The target was a protein-serine/threonine phosphatase from Tetragenococcus muriaticus PMC-11-5.

Target sequence: MGSLESFLHEHIDEEYSPTEIALMMKHYYKDLLAFLAELPLYYEWEQYVFVHAGVDLSKKDWHDSTEEDFLWIREPFHKKKNRTGKTIVFGHTPTFFLHGDNDRSDLWISDDKIGIDGGAVYGGSLHGVVFDKNGLKADHIIRKQ

Starting minibinder sequence: MSSYDVFLLAPKVVDDDGDEGSFYFLVVVRVENENGNVDVFAFSFDSDDDEVVSADDIDDSVEKVIEENQ

The predicted pose of the binder on its target:
């Protein structure tokens, strides 16, 4: 059901080939992918860097991290000493992995890195975490419905 | 009421066939309160098998936390 099915019904007296339908579906999906690809890789505010997975701490300047690292990095980021002078807030790796305890979904805070991914899709927690210029202000646990 | 800006950070898109892709993304909301103070809210949303990442679901979660923080 959905927008594509409605569109096809509005044009039912016009014949569309299977090839034409496939191209129309790829066009809608392509627009979504283009939108997602233009989103920022990080948000930097005050002492914080907000990023999906992390940064490459082996770089002299973390801004030189690859897009792949911003989106996919794991243990190299979690293990290496944070010398950036920034507090790095990240997701992607659920905190139960970082804690080494499948029963934990609370934040992981270490070495000026704050993991906020509580693994909600795996039965953990969804966190809403609040920051101000003075530091971590609050952690709201939102239950999954 | 306060003003706020929403920043959706680039997600990891895992896509083998295009219509069942998973999205893993961080939502950052910057709230400037009436007194000029700024709070920044961060949420990590992982889509499991839902191709519809609903703006309504994100908005509901964000609104609840902002209201609770006030």
């Amino acid at each position: 059901m959905g927008s594509l099915e409605s569109f096809l019904h509005e044009h039912i007296d016009e014949e569309y080939s299977p090839t034409e339908i496939a191209l129309m579906m790829k066009h809608y999906y392509k627009d979504l992918l283009a939108f997602l690809a233009e989103l920022p890789l990080y948000y930097e505010w005050e002492q914080y860097v907000f990023v999906h997975a992390g940064v490459d701490l082996s770089k002299k300047d973390w801004h030189d991290s690859t897009e792949e690292d911003f989106l996919w990095i794991r243990e190299p980021f979690h293990k290496k000493k944070n010398r950036t002078g920034k507090t790095i807030v990240f997701g992607h790796t659920p905190t139960f992995f970082l804690h080494g305890d499948n029963d934990r979904s609370d934040l992981w805070i270490s070495d000026d890195k704050i993991g906020i991914d509580g693994g909600a899709v795996y039965g953990g927690s969804l966190h809403g975490v609040v920051f101000d210029k003075n530091g971590l202000k609050a952690d709201h646990i939102i239950r999954k419905q | 009421m306060s003003s706020y800006d929403v920043f959706l950070l680039a997600p990891k898109v895992v896509d083998d066939d295009g219509d069942e892709g998973s999205f893993y993304f961080l939502v950052v909301v910057r709230v400037e309160n009436e007194n000029g103070n700024v709070d920044v809210f961060a949420f990590s949303f992982d889509s499991d098998d839902d191709e519809v990442v609903s703006a309504d679901d994100i908005d509901d979660s964000v609104e609840k936390v902002i209201e609770e923080n006030q």

All structures and outcomes were computed, with each design judged by a score of its predicted interface and never by experiment.

The first design changed the binder from K to I at position 12, in strand 2, and from F to V at position 45, in strand 4. K12 had rested against target W72 and H92, near the like charge of R74, and F45 against target L126. Predicted binding was unchanged, so the starting sequence remained the running best. I12 met target H52, L71 and W72, while V45 only grazed L126. Relief of charge repulsion may have offset the lost packing.

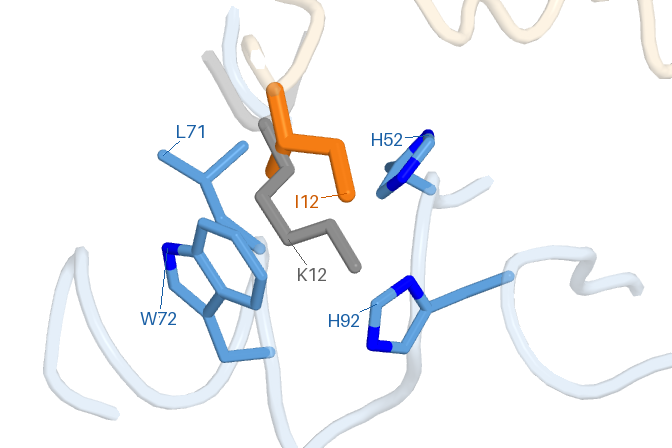
K to I at position 12 near target H52, L71, W72 and H92, with the old side chain gray, the new one orange and target residues blue. Throughout, dashed lines are the polar contacts of just the one model drawn; the text follows the consensus of the predictions, so the two can differ.

The next change was L to I at position 26, in strand 3, where leucine had contacted target F50, V51 and I116. The calculation showed no preference, and leucine stayed. I26 touched target H52 instead, suggesting that the site allowed more than one arrangement of a nonpolar side chain.

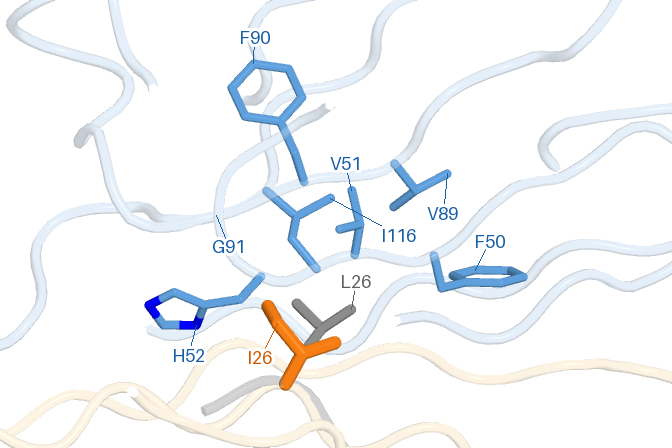
L to I at position 26, with target F50, V51, H52 and I116.

Two neighbors in strand 4 were changed together, A to G at position 42 and F to W at position 43. A42 had packed against target F50 and formed a backbone hydrogen bond with V129, while F43 had covered target G128 and I142. Predicted affinity fell sharply, and the pair was discarded. No reliable placement of the binder emerged. Glycine may have loosened the pairing of binder and target strands, or tryptophan may have been too bulky, but neither was tested alone.

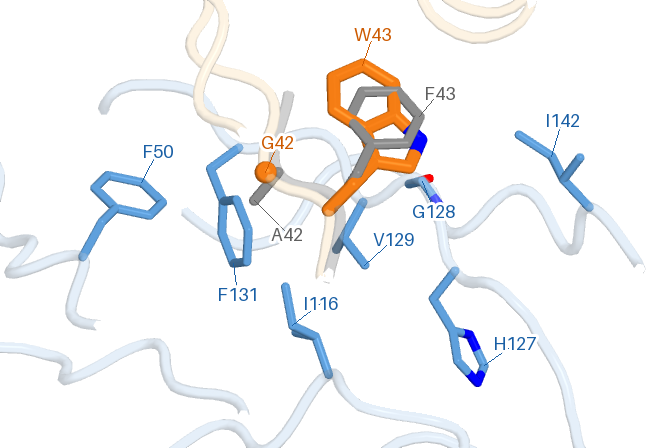
A to G at position 42 and F to W at position 43, with target F50, G128, V129 and I142.

In the loop after strand 1, L to I at position 9 accompanied P to F at position 11. L9 had touched target P40, Y42, F50 and V51, and P11 had touched target L36. This design was level with the running best by the score and was not kept. I9 lay against target P40, Y42 and Y43, and F11 reached target H52 and L71, apparently an even exchange of contacts.

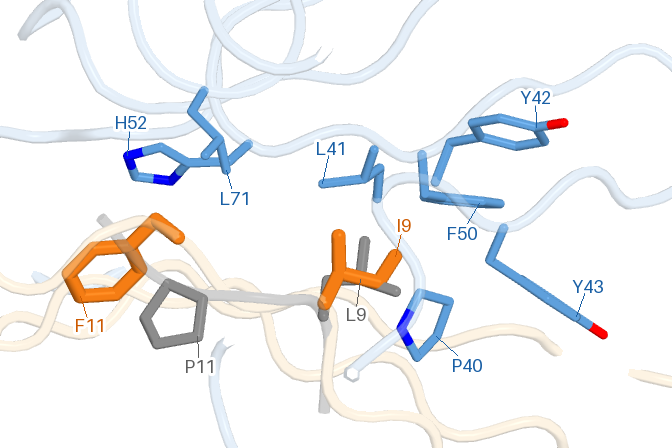
L to I at position 9 and P to F at position 11, with target P40, Y42, Y43, H52 and L71.

P to A at position 11 replaced the same proline beside target L36. Predicted affinity stayed about the same, and proline was retained. A11 made no consistent contact, and binder L9 lost target V51, so those contacts probably contributed little.

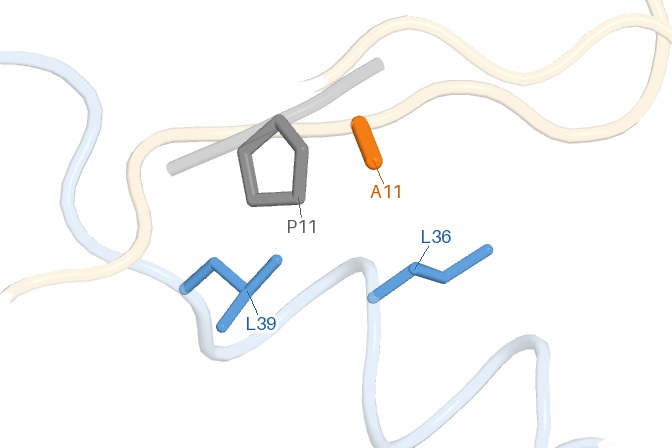
P to A at position 11, beside target L36 and L39.

Another design combined L to V at position 8, in strand 1, with N to R at position 69, in the helix. L8 had leaned on target L39, and N69 on target V130. The calculation disfavored the pair, which was dropped. V8 still reached L39, whereas R69 had no stable partner. The lost helix contact offered a possible explanation, although this design could not separate the changes.

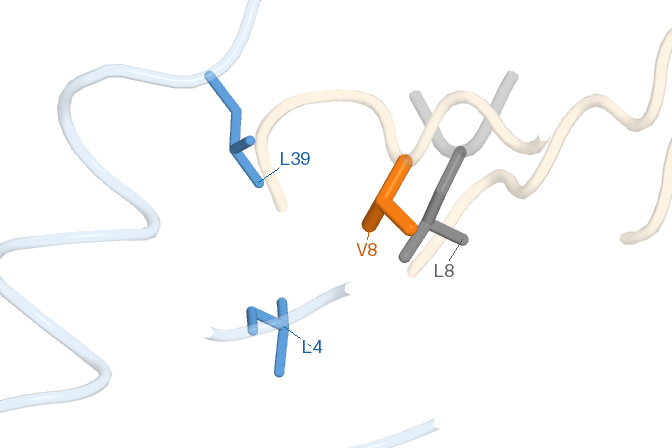
L to V at position 8, with target L4 and L39.

A to R at loop position 10 came with K to S at position 12. A10 had touched target L39 and shared a backbone hydrogen bond with P40, while K12 had sat against target W72 and H92, near R74. Predicted affinity increased, and this design became the running best. R10 kept the bond to target P40, added hydrogen bonds to the backbone of A37 and L39, packed against A37, L39, L41 and L71, and formed a salt bridge with E67. S12 hydrogen-bonded to target H52 and touched L71 and W72. Arginine's long reach, serine's hydroxyl or the removal of a positive charge near R74 could each have helped.

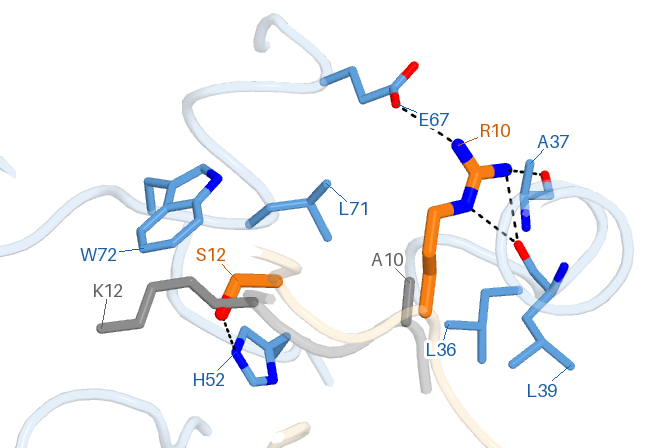
A to R at position 10 and K to S at position 12, with target A37, L39, H52, E67, L71 and W72.

On this background, L to P at position 8 altered the residue lying against target L39. Predicted binding was unchanged, and the running best stood. P8 preserved the contact. Proline usually suits strands poorly, so its tolerance suggested that this position, just before a loop, did not need a backbone hydrogen bond donor.

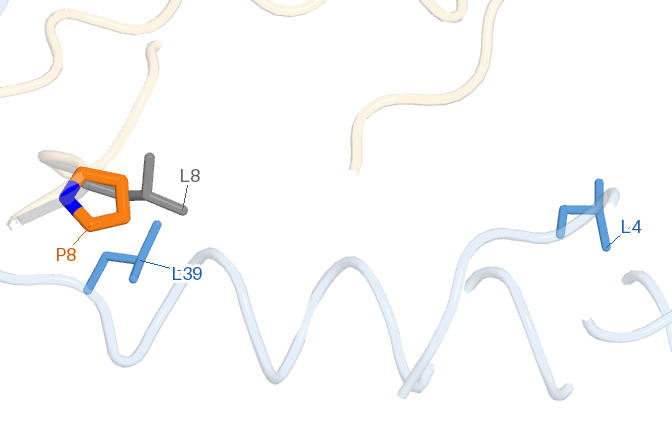
L to P at position 8, near target L4 and L39.

L to V at position 8 was then tried alone, again opposite target L39. The score did not distinguish it from the running best, and leucine stayed. V8 held the same contact. This pointed to R69 as the likelier cause of the earlier decrease, although the backgrounds differed.

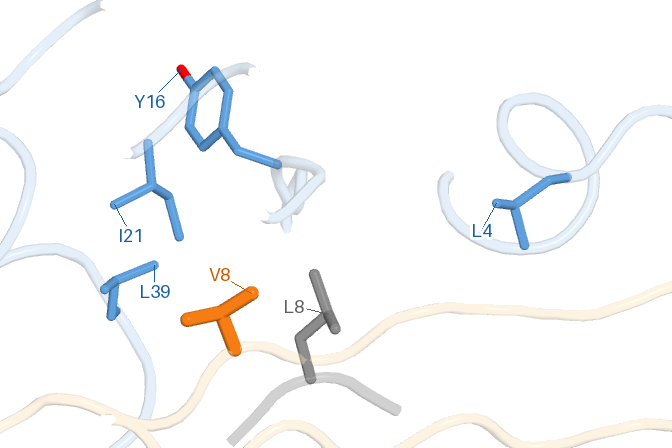
L to V at position 8, with target L4, Y16, I21 and L39.

R to A at position 10 was paired with V to L at position 14, in strand 2. R10 had engaged the target segment from A37 to L41, as well as E67 and L71, and V14 had touched target W72. Predicted affinity was essentially the same, and neither change was kept. A10 retained only the L39 contact and the backbone bond to P40, while L14 brushed target Y29 and W72. Unless L14 compensated, arginine's many contacts mattered less than they appeared to, hinting that position 12 had contributed to the earlier gain.

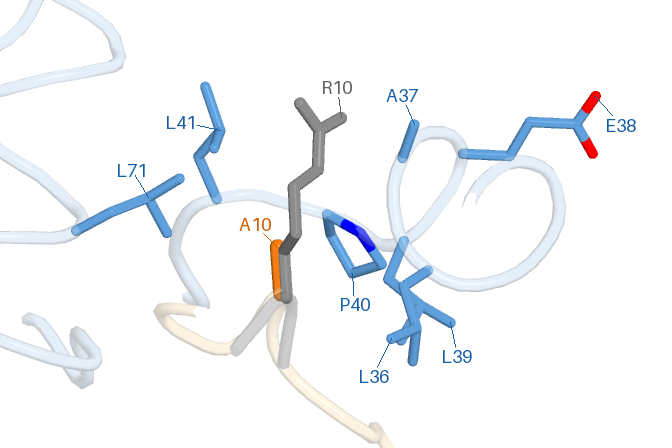
R to A at position 10, with target A37, L39, P40, L41 and L71.

The following design carried F to M at position 41, in strand 4, and V to S at loop position 53. F41 had lain on target V130, and V53 had no persistent contact. It was superior by the score and became the running best. M41 still lay on V130, S53 remained unengaged, and binder E20 newly touched target Y29. The contacts did not clearly explain the gain. Flexible methionine may have fitted better, or serine may have suited a loop outside the interface.

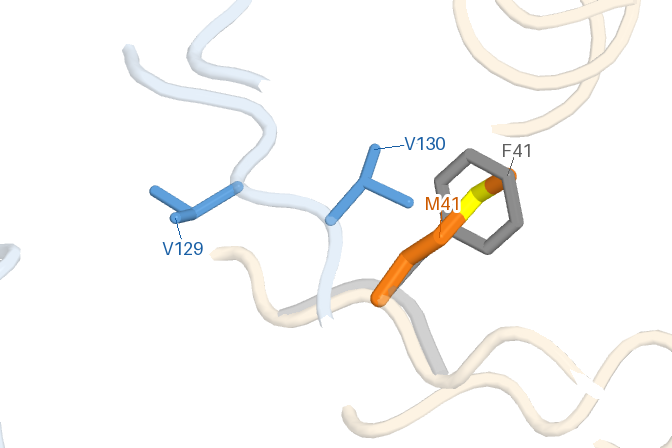
F to M at position 41, beside target V129 and V130.

V to I at position 13 enlarged a strand 2 residue that had only skimmed target Y29, L33, L36 and W72. The calculation was indifferent, so valine remained. I13 packed more definitely against target L33 and L36, but binder E20 lost target Y29. Extra packing on this target helix seemed to bring no net benefit.

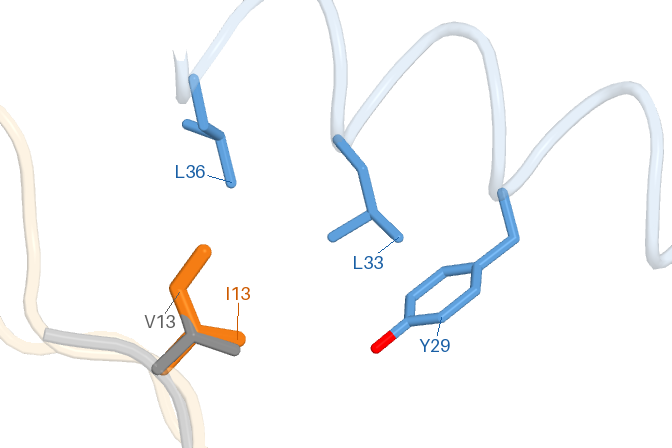
V to I at position 13, with target Y29, L33 and L36.

Next came L to F at position 26, where leucine in the running best touched target F90 and I116. Predicted binding was unchanged, and the change was set aside. The ring spread across target F50, V51, H52, V89, F90, G91 and I116. However, binder L9 lost target F50, and binder S12 lost its backbone hydrogen bond to target H52, so the larger residue may have gained contacts at its neighbors' expense.

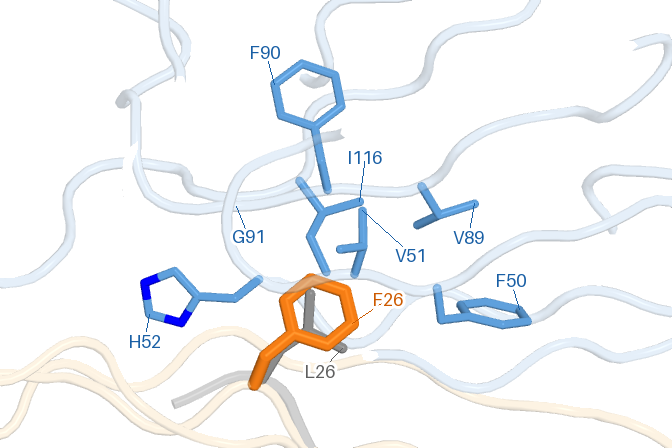
L to F at position 26, among target F50, H52, F90 and I116.

S to V at position 12 was combined with E to V at loop position 20. S12 had hydrogen-bonded to target H52 through both backbone and side chain and touched L71 and W72, while E20 had touched target Y29. Predicted affinity held steady, leaving the running best in place. V12 packed against H52, L71 and W72, and V20 found no lasting partner. Nonpolar packing could apparently substitute for serine's hydrogen bonds.

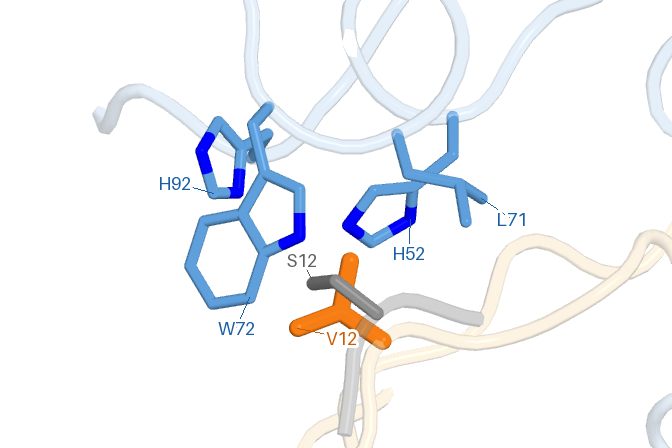
S to V at position 12, with target H52, L71, W72 and H92.

A further design introduced L to F at position 9 and V to I at position 28, in strand 3. L9 had contacted target Y42, F50 and V51, and V28 target Y43 and F50. Predicted binding was reduced, and both changes were rejected. I28 kept its partners, but F9 shifted to target P40, Y42 and Y43. Binder V40 gained target Y43 as binder F7 lost it, S12 lost its backbone bond to target H52, and L26 lost target I116. Two larger side chains on one aromatic patch probably crowded the surrounding interface.

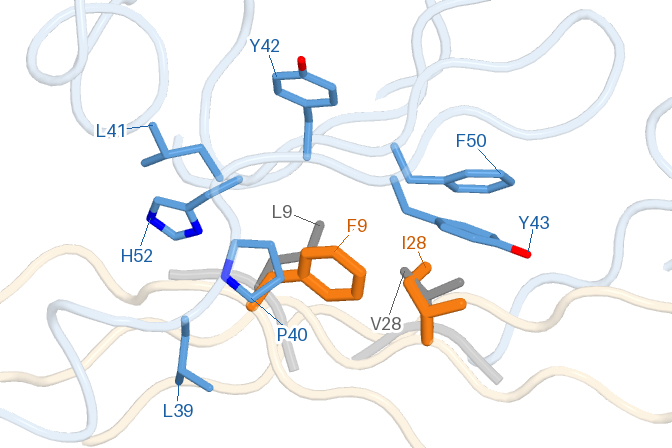
L to F at position 9 and V to I at position 28, with target P40, Y42, Y43 and F50.

Y to E at position 24, in strand 3, replaced a tyrosine that had hydrogen-bonded to target Y122 and, through its backbone, to H52. The calculation favored this single change, and the design became the running best. E24 formed a hydrogen bond with target H92, although it also lay near the like charge of D117. A carboxylate is a good acceptor for histidine, and that pairing plausibly outweighed the repulsion and the lost bonds.

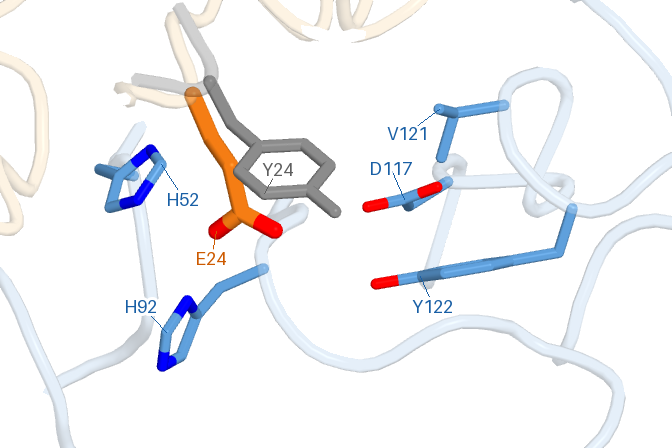
Y to E at position 24, with target H52, H92, D117 and Y122.

With E24 in place, L to F at position 26 was repeated, leucine again having touched target F90 and I116. The result was equivalent by the score, and leucine was kept. F26 covered the same broad patch as before, and binder L9 again lost target F50, consistent with the two side chains competing for space.

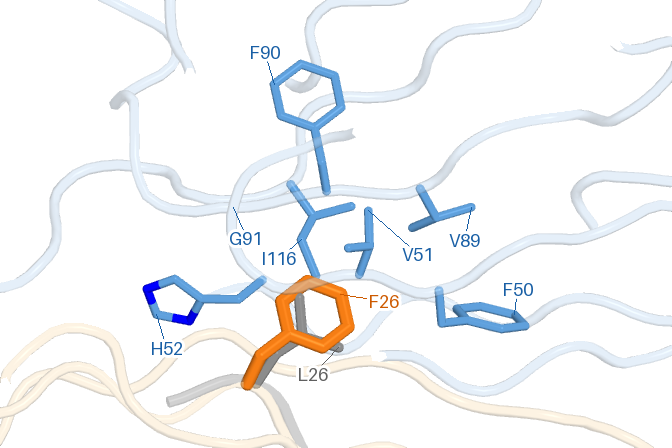
L to F at position 26, with target F50, V51, V89, F90 and I116.

F to I at position 7, in strand 1, was joined by S to T at loop position 47. F7 had packed against target Y43, whereas S47 had no regular contact. Predicted affinity was lower, and the design was dropped. I7 still touched Y43, and T47 stayed free. Binder F25 gained target L36, but binder F45 lost target L126, and binder V65 and E68 both lost target H140. Losing the aromatic pairing may have shifted the binder, though an effect of T47 could not be excluded.

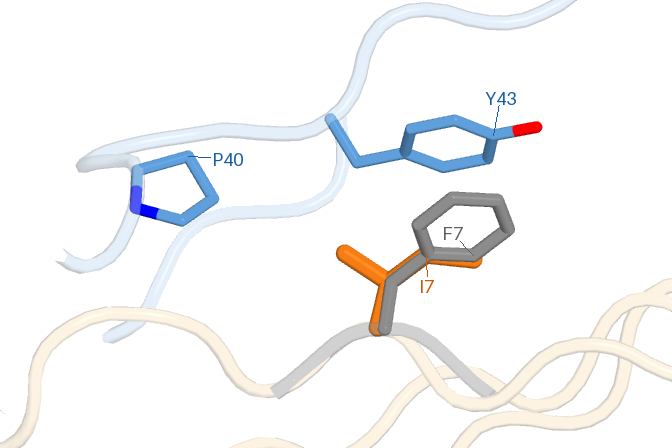
F to I at position 7, beside target P40 and Y43.

D to E at loop position 50 and D to L at helix position 57 altered two residues without sustained target contacts. This design was inferior by the score and was not adopted. Neither new residue engaged the target steadily, so the contacts left the result unexplained.

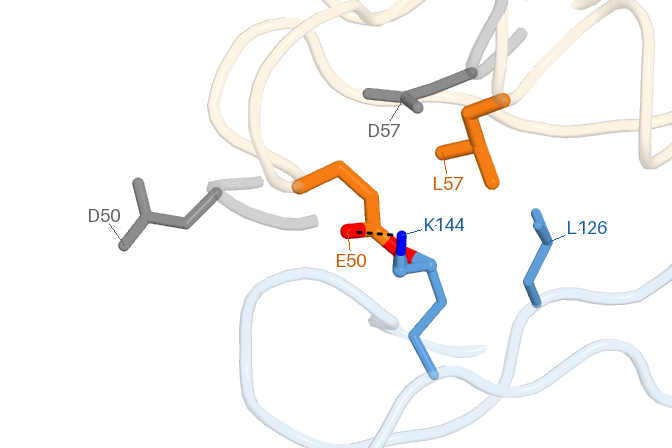
D to E at position 50 and D to L at position 57, with target L126 and K144.

The best design overall was the one that introduced E24. It carried A to R at position 10, K to S at position 12, Y to E at position 24, F to M at position 41 and V to S at position 53. Its interface was modelled with confidence, and its predicted affinity was far higher than that of the starting design.

Final sequence: MSSYDVFLLRPSVVDDDGDEGSFEFLVVVRVENENGNVDVMAFSFDSDDDEVSSADDIDDSVEKVIEENQ

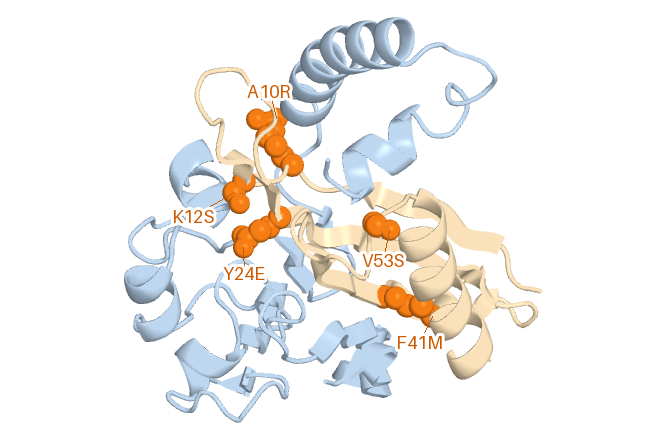
The final complex, with the target pale blue, the binder pale orange and side chains that differ from the start as orange spheres.

The predictions favored a binder whose strand 4 paired with the target, through backbone bonds from V40 and A42 to target F131 and V129, with F43 lying over target G128 and I142. Around this pairing, binder F7, L9, V28, V38 and V40 supplied nonpolar side chains to the aromatic patch of target Y42, Y43, W45 and F50, while the binder helix met target V130, H140 and I142. The only gain traced to a single change came from glutamate at position 24, facing target H92. Arginine at position 10 with serine at 12, and methionine at 41 with serine at 53, were favored as pairs. Position 12 also accepted valine, another small uncharged residue, and positions 8 and 26 tolerated several nonpolar shapes, with no reward for extra contacts alone.

The combination most strongly disfavored was glycine at position 42 with tryptophan at 43. The predictions also argued against enlarging positions 9 and 28 together, and against the paired changes that removed the ring at position 7, placed arginine at 69, or replaced the aspartates at 50 and 57.